User: The target is a HemN C-terminal domain-containing protein from Devosia: MGRDAVLEGAQPLDIEQLQLLAQGRSATASPQQLARIEAKGWLETVGGIHLITLTGRTLLERRPFNLG

The starting antibody Fv, numbered sequentially along each chain: VH: QVQLVQSGAEVKKPGSSVKVSCKVSGGNFRLSTFNWVRQAPGQGLEWMGRINVDFGTTNYAQKFQGRVTITADESTSTAYMELSSLRSEDTAVYYCARTYGSGAFDIWGQGTMVTVSS VL: DIQMTQSPSSLSASVGDRVTITCQASQDVDDLLNWYQHKPGKAPNLLISDASTLQTGVPSRFSGSGSGTHFTFTISSLQPEDIATYYCQHYLRVSSPTFGQGTKLEIK

Modelled complex:
Amino acid sequence: MGRDAVLEGAQPLDIEQLQLLAQGRSATASPQQLARIEAKGWLETVGGIHLITLTGRTLLERRPFNLG
Amino acid sequence: QVQLVQSGAEVKKPGSSVKVSCKVSGGNFRLSTFNWVRQAPGQGLEWMGRINVDFGTTNYAQKFQGRVTITADESTSTAYMELSSLRSEDTAVYYCARTYGSGAFDIWGQGTMVTVSS
Amino acid sequence: DIQMTQSPSSLSASVGDRVTITCQASQDVDDLLNWYQHKPGKAPNLLISDASTLQTGVPSRFSGSGSGTHFTFTISSLQPEDIATYYCQHYLRVSSPTFGQGTKLEIK
């Protein structure tokens, strides 16, 4: 699988929010930023609740260290 | 190497339903979201809805809410779109398209022509 | 929903010309905007993702730029095989991922 597409465009704020979600905590970013993270496929909104996706967990596991 | 192969053309009567399939070969089905887009003759591209396979969640364009149902079957790596209460205006080419790791529709099926006529 | 308005709706140009198509979003979509090429009888084809990222296998004569509400798509030197309709599309998850109305490109 050449370049891992699930990592494209990730920013430190994205990582921060996904870490909160992975810990079972609520997201704290703005609605616009959460809509961006969801658009990238790293979170999904289910019944009004933001949940980290499999691709979001993959991002956390494989992320470059410079993103935190 | 990833392909989306759609079911064949259909001719339908008004008031009936159509179910179009989109079989995926290659790639990771569960990590994908599948979108359905149609194009009526002489018209532009129109997004109908999507399914996130991982969570099974769906989102539909308001115009189609109540008439469209999108599903996915992991065991066969196939996504489906069913449109009910067909009218002549629903005559279009229907495409499935995936997103994977980004929101771009990077791989598209070949399209399925659905003709609605009496 | 976010309205995506393309300009022009149709365009006729000669081989070798520089072609520019614009797309305007009714609200800020960041850089979450894609460009597709759609040739008759074929499926749409993704050319550019996230405003400016050229997809693998797409010729370098294609480019995109912009962010927020105003986006530009350029073909630096038009080729005969570029006859198609071009669509922009936002994908920000505040609403449905809508397409622009399309720009039909013809060769003189």

Model: All structures and binding effects here are computed, not measured, and may be mistaken.

User: Heavy-chain Phe55 in CDR-H2 packs against target Glu44, Val46, Leu51, Ile52 and Thr53. Light-chain Asp30 in CDR-L1 grazes target Gln32 and Arg36. What happens to binding with heavy-chain Phe55→Lys/light-chain Asp30→Asn?

Model: It is predicted to go down, so the starting sequence remains the working design. Asn30 hydrogen-bonds to target Gln32, but Lys55 keeps only Glu44. A flexible, charged side chain probably covers this largely nonpolar patch poorly, though the two mutations aren't separated.

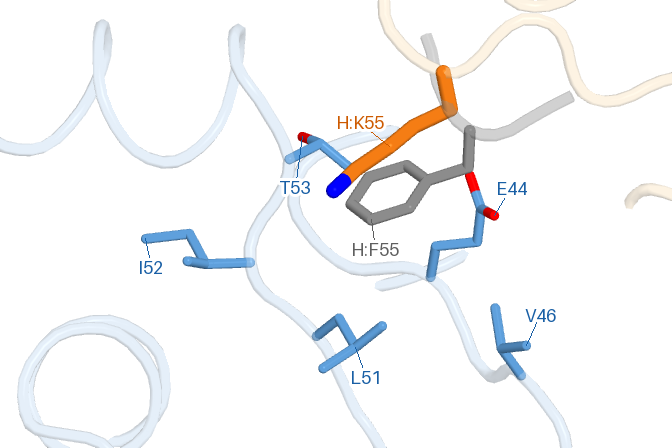
Heavy-chain Phe55→Lys near target Glu44, Val46 and Leu51, with the old side chain gray, the new one orange and target residues blue. The close-ups each come from a single predicted structure, whose polar contacts are dashed; the text counts only contacts that most of the models share.

User: Heavy-chain Ser102 in CDR-H3 brushes target Ala39 and Lys40. I only have budget for mutations that improve binding. Does Ser102→Gly qualify?

Model: It doesn't; predicted binding is flat, and serine stays. Gly102 forms a backbone-to-backbone hydrogen bond with target Lys40, but the added flexibility may offset it.

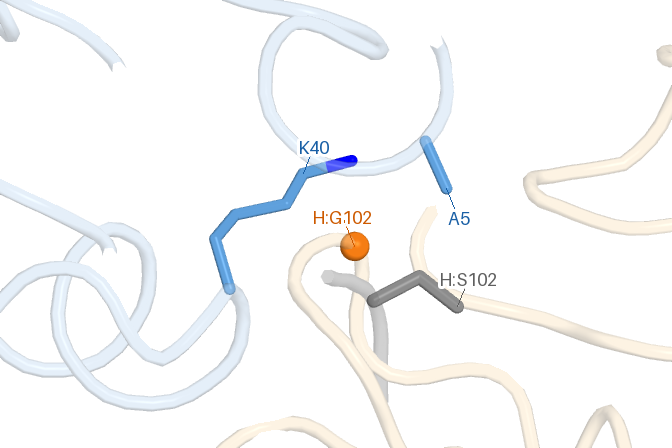
Heavy-chain Ser102→Gly with target Ala5 and Lys40.

User: Heavy-chain Phe55 covers the target patch around Val46, while Ala104 in CDR-H3 has no stable contact. Does heavy-chain Phe55→Tyr/Ala104→Ser sacrifice binding strength?

Model: No, predicted strength improves, and this becomes the working design. Tyr55 keeps the ring's packing and adds a hydrogen bond to the target's Ile52 backbone. Ser104 makes no lasting contact, so tyrosine is the likelier cause, but this candidate alone can't establish that.

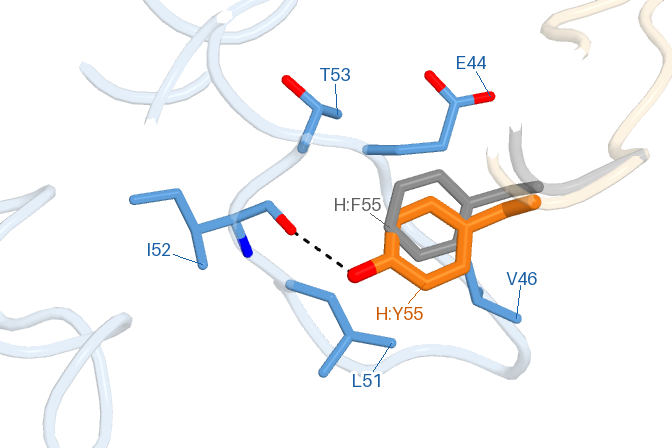
Heavy-chain Phe55→Tyr with target Glu44, Val46, Leu51, Ile52 and Thr53.

User: Heavy-chain Tyr55 now both packs and bonds to target Ile52. Up, down or flat: binding after Tyr55→Phe, keeping Ser104?

Model: Down, in the prediction, so tyrosine stays. Phe55 still lies against target Glu44, Val46, Leu51 and Thr53 but loses Ile52. This isolates the hydroxyl, which probably anchors the ring to the target backbone.

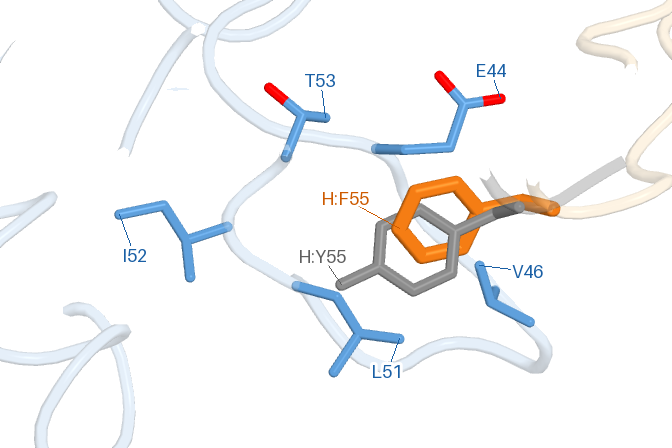
Heavy-chain Tyr55→Phe with target Val46, Leu51 and Ile52.

User: Heavy-chain Asp54 in CDR-H2 rests against target Leu54 and hydrogen-bonds to its backbone. Can Asp54→Glu out-bind the working design?

Model: Yes, it is predicted to, and Glu54 is carried forward. It keeps the bond and also packs against target Thr53. The extra methylene may let the carboxylate reach the backbone more comfortably. The gain comes despite lost packing between heavy-chain Leu31, Tyr55 and Thr57 and target Thr55, Ile52 and Glu44, respectively.

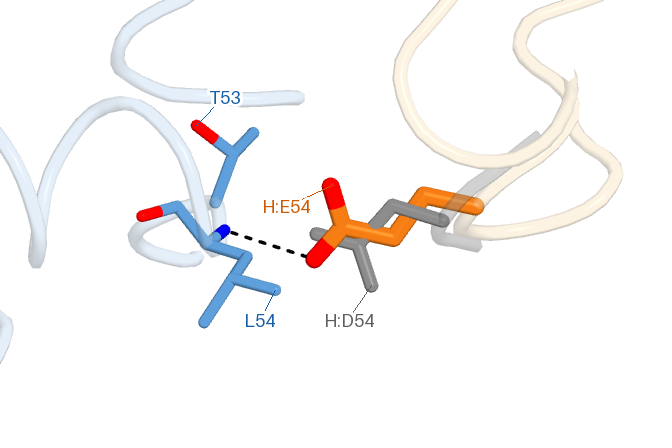
Heavy-chain Asp54→Glu with target Thr53 and Leu54.

User: Heavy-chain Glu54 and Tyr55 bond to the target backbone at Leu54 and Ile52 and pack alongside. What happens to binding in the Glu54→Ser/Tyr55→Val candidate?

Model: It is predicted to fall sharply, and neither mutation is kept. Ser54 touches only target Leu54, and Val55 only Glu44 and Thr53. Both backbone bonds vanish, probably because the shorter side chains can't supply them. Light-chain Leu92 also leaves target Ala35 and Arg36. A new salt bridge from heavy-chain Arg50 to target Glu44 doesn't compensate.

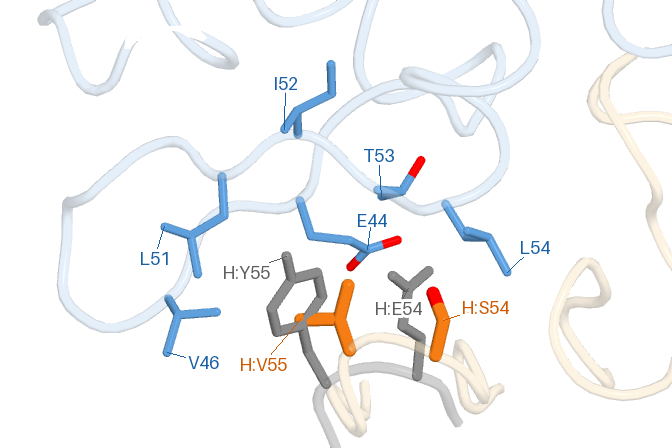
Heavy-chain Glu54→Ser/Tyr55→Val with target Glu44, Val46, Ile52, Thr53 and Leu54.

User: Light-chain Tyr91 in CDR-L3 packs against target Ala39 and hydrogen-bonds to Lys40. Does Tyr91→Phe earn a place in my budget?

Model: It doesn't; predicted binding is about the same, so Tyr91 stays. Phe91 keeps the packing and loses the bond. This hydroxyl seems dispensable, perhaps because target Lys40 also has a salt bridge to light-chain Asp50.

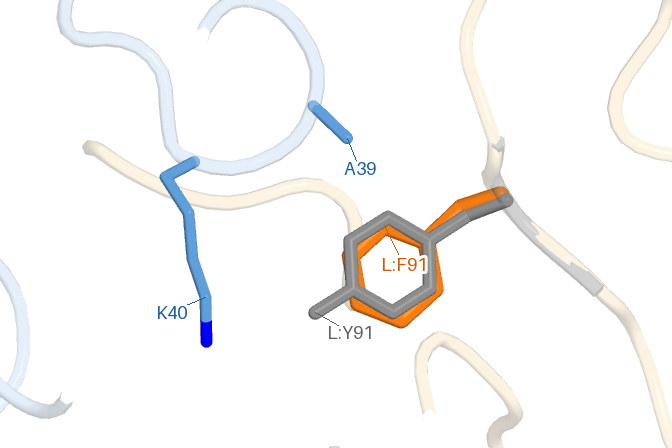
Light-chain Tyr91→Phe with target Ala39 and Lys40.

User: Heavy-chain Leu31 in CDR-H1 leans on target Leu54. Does Leu31→Met cost binding strength?

Model: No, predicted strength improves, and Met31 joins the working design. It packs against both target Leu54 and Thr55, restoring a contact the starting design had. Its longer, unbranched side chain probably follows this helix surface better.

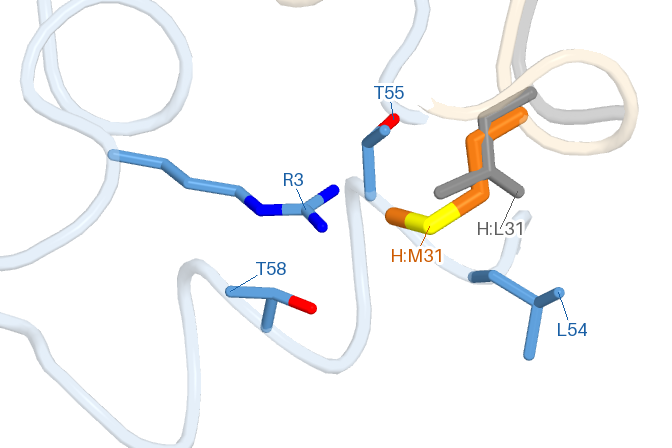
Heavy-chain Leu31→Met with target Arg3, Leu54, Thr55 and Thr58.

User: Light-chain Leu92 in CDR-L3 sits against target Ala35 and Arg36. Up, down or flat after Leu92→Met?

Model: Far down, by prediction, so leucine stays. Met92 leaves both residues and only skims target Gln32. Hydrogen bonds from heavy-chain Asn52 to target Glu44 and from the light-chain Asp28 backbone to target Gln32 also disappear. Leucine's shape may seat this loop on the helix in a way that nonpolar character alone cannot.

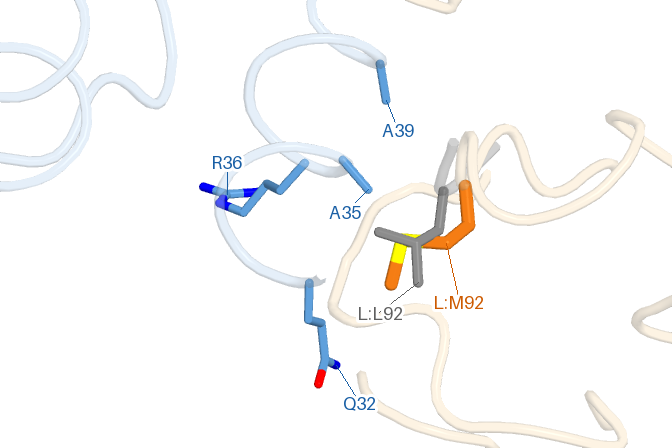
Light-chain Leu92→Met with target Gln32, Ala35, Arg36 and Ala39.

User: Heavy-chain Ser102 still only brushes target Ala39 and Lys40. Can Ser102→Gly out-bind the current working design?

Model: No, the prediction is a tie, and serine stays. The backbone bond to target Lys40 appears again, and heavy-chain Thr57 gains packing on target Glu44. The serine side chain seems to contribute little, and the new bond brings no net benefit.

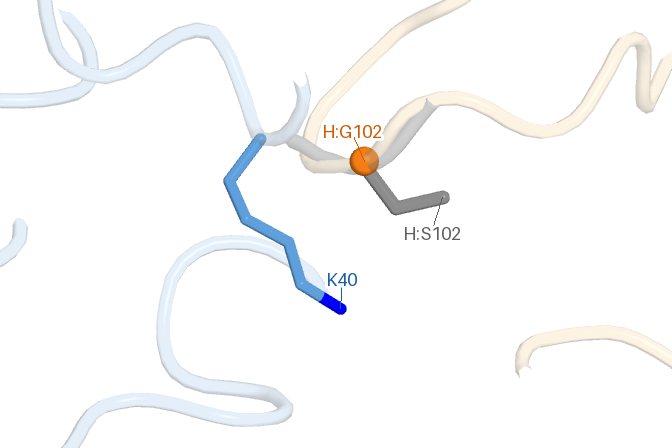
Heavy-chain Ser102→Gly with target Lys40.

User: Light-chain Asp30 makes only glancing contact with target Gln32 and Arg36. What happens to binding with Asp30→Glu?

Model: It likely stays put, so Asp30 is retained. Glu30 reaches far enough to hydrogen-bond to target Gln32 and form a salt bridge with Arg36. Such pairings may gain little if water competes for them and flexible side chains must be held still.

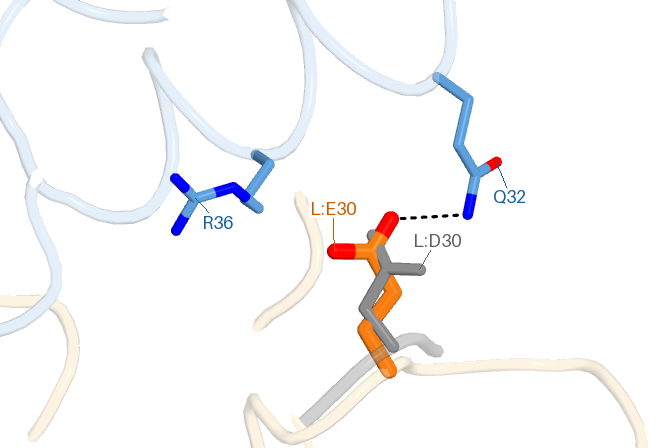
Light-chain Asp30→Glu with target Gln32 and Arg36.

User: Heavy-chain Glu54 packs against target Thr53 and Leu54 and bonds to the latter's backbone. Does Glu54→Val qualify as an improvement?

Model: It doesn't; predicted binding goes down, and glutamate stays. Val54 touches only target Leu54, and its side chain cannot hydrogen-bond, which probably explains the loss. Target Glu44 also swaps salt-bridge partners, from light-chain Arg93 to heavy-chain Arg50.

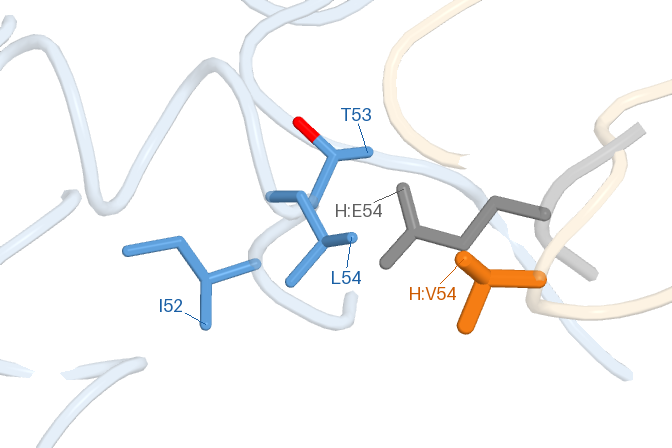
Heavy-chain Glu54→Val with target Ile52, Thr53 and Leu54.

User: In CDR-H3, heavy-chain Arg98 has no consistent target contact, and Ser102 grazes target Ala39 and Lys40. Does Arg98→His/Ser102→Gly sacrifice binding strength?

Model: No, predicted strength is preserved, but without a gain neither is kept. His98 hydrogen-bonds to target Arg3, while Gly102 only skims target Ala39, Lys40 and Gly41. The heavy-chain Tyr100 backbone gains a bond to target Thr55, and heavy-chain Asn52 loses its bond to target Glu44. These changes may roughly cancel.

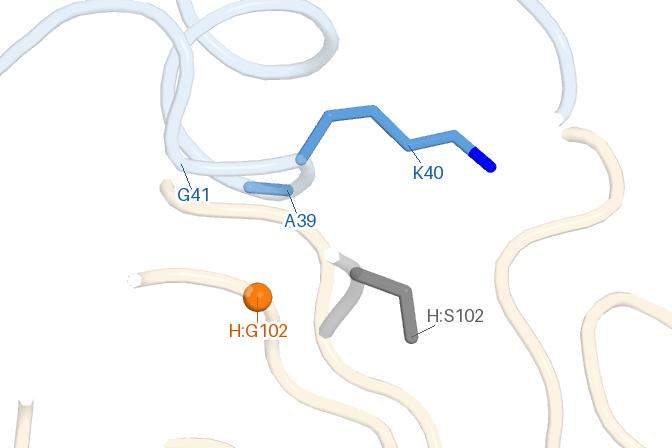
Heavy-chain Ser102→Gly with target Ala39, Lys40 and Gly41.

User: Light-chain Leu92 packs on target Ala35 and Arg36. Up, down or flat after Leu92→Val?

Model: Down, in the prediction, and Leu92 stays. Val92 holds no stable contact. Light-chain Leu32 also loses target Arg36, and light-chain Asp28 loses its bond to target Gln32. Valine is probably too short; together with the methionine result, this suggests the site needs both leucine's reach and its branching.

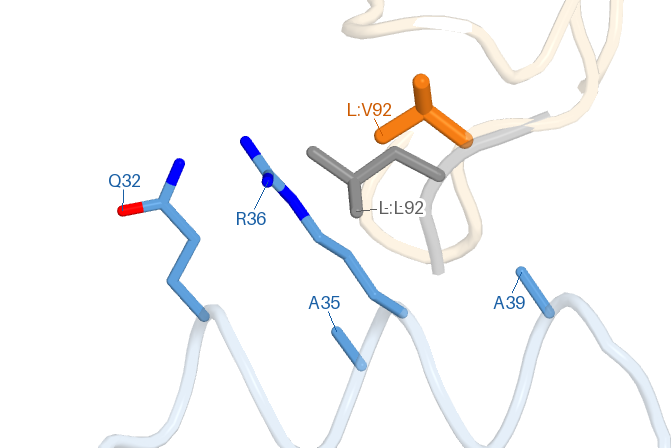
Light-chain Leu92→Val with target Gln32, Ala35, Arg36 and Ala39.

User: Heavy-chain Tyr55 covers target Glu44, Val46, Leu51 and Thr53 and bonds to Ile52. Can Tyr55→Val on its own out-bind the working design?

Model: No, it is predicted to fall short, so tyrosine stays. Val55 reaches only target Glu44, and heavy-chain Thr57 shifts from target Val46 to Glu44. A small nonpolar group apparently replaces neither ring nor hydroxyl. The drop is milder than with heavy-chain Glu54→Ser included, suggesting both mutations hurt there, although the working design has since changed.

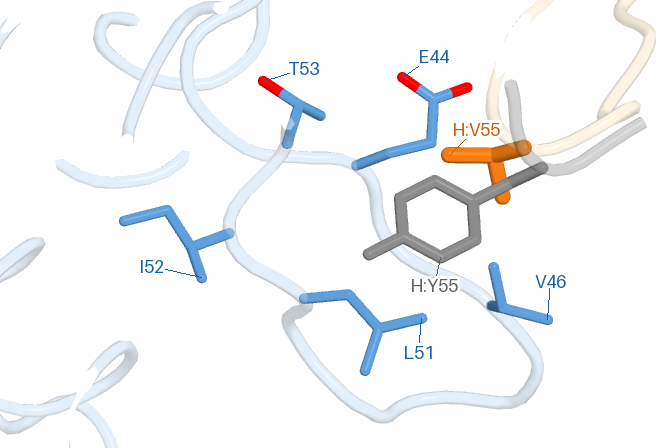
Heavy-chain Tyr55→Val with target Glu44, Val46, Leu51, Ile52 and Thr53.

User: Heavy-chain Gly103 in CDR-H3 lightly touches target Ala39 and Lys40. What happens to binding with Gly103→Arg?

Model: It is predicted to drop steeply, and glycine stays. The complex can't be modelled with confidence, so there are no reliable new contacts to describe. Arginine may be too bulky here, or its charge may be unwelcome beside target Lys40.

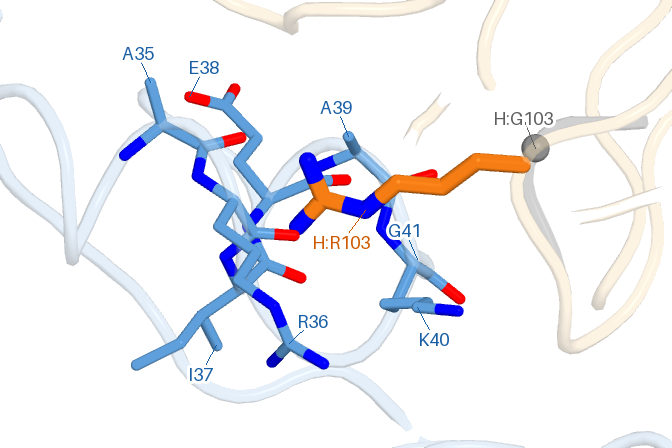
Heavy-chain Gly103→Arg, overlaid on the working design's pose, with target Ala39, Lys40 and Gly41.

User: In CDR-H3, heavy-chain Tyr100 packs against target Val6, and Gly103 grazes target Ala39 and Lys40. Does Tyr100→Trp/Gly103→Arg make my budget?

Model: It doesn't; predicted binding is far weaker, and neither is kept. Trp100 still meets target Val6. Arg103 packs against target Ala39, Lys40 and Gly41 and bonds to the Lys40 backbone, but light-chain Arg93 loses its packing on target Ala35 and Ala39 and its salt bridge to Glu38. Arg103 may be crowding it out. Since that mutation is also costly alone, it is the likelier cause, and tryptophan's own effect remains unknown.

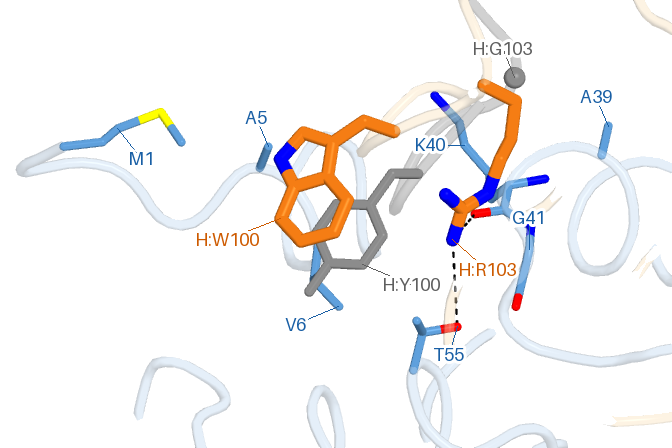
Heavy-chain Tyr100→Trp/Gly103→Arg with target Val6, Ala39, Lys40 and Gly41.

User: Which design is best overall?

Model: The one carrying heavy-chain Leu31→Met/Asp54→Glu/Phe55→Tyr/Ala104→Ser, with the light chain unchanged. It has a confidently modelled interface and is predicted to bind far better than the start, though Ser104 has no demonstrated role.

Its sequence is: VH: QVQLVQSGAEVKKPGSSVKVSCKVSGGNFRMSTFNWVRQAPGQGLEWMGRINVEYGTTNYAQKFQGRVTITADESTSTAYMELSSLRSEDTAVYYCARTYGSGSFDIWGQGTMVTVSS VL: DIQMTQSPSSLSASVGDRVTITCQASQDVDDLLNWYQHKPGKAPNLLISDASTLQTGVPSRFSGSGSGTHFTFTISSLQPEDIATYYCQHYLRVSSPTFGQGTKLEIK

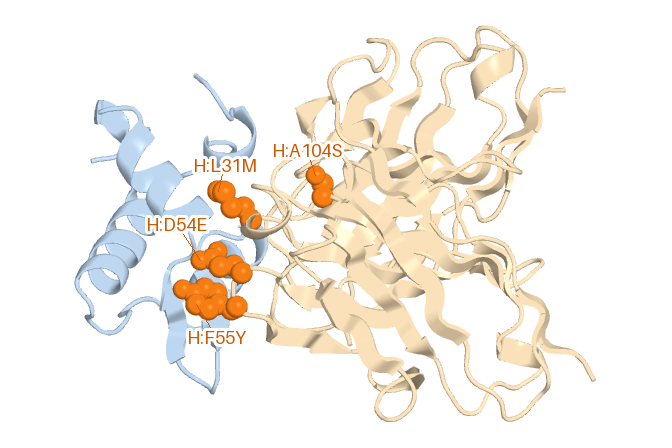
The whole final complex, with the target pale blue, the binder pale orange and side chains that differ from the start as orange spheres.

User: What does this target want from a binder?

Model: The predictions favor a heavy chain that combines packing with hydrogen bonds to the target backbone. Position 55 wants tyrosine, covering the target's Val46 and Leu51 patch and bonding to Ile52. Position 54 wants a long hydrogen-bond acceptor, glutamate, to reach target Leu54 while packing on Thr53. Position 31 prefers flexible, nonpolar methionine against target Leu54 and Thr55.

On the light chain, they favor leucine at 92 against target Ala35 and Arg36, while 91 accepts tyrosine or phenylalanine. Light-chain Arg93 bridges to target Glu38 and Glu44, light-chain Asp50 pairs with target Lys40, and heavy-chain Asn52 and Thr57 bond to target Glu44. These look worth preserving, though none is mutated here.

The predictions argue against small replacements at heavy-chain 54 and 55, losing the Tyr55 hydroxyl, methionine or valine at light-chain 92, and arginine in place of heavy-chain Gly103. Extra polar contacts from light-chain 30 or heavy-chain 102 bring no predicted gain.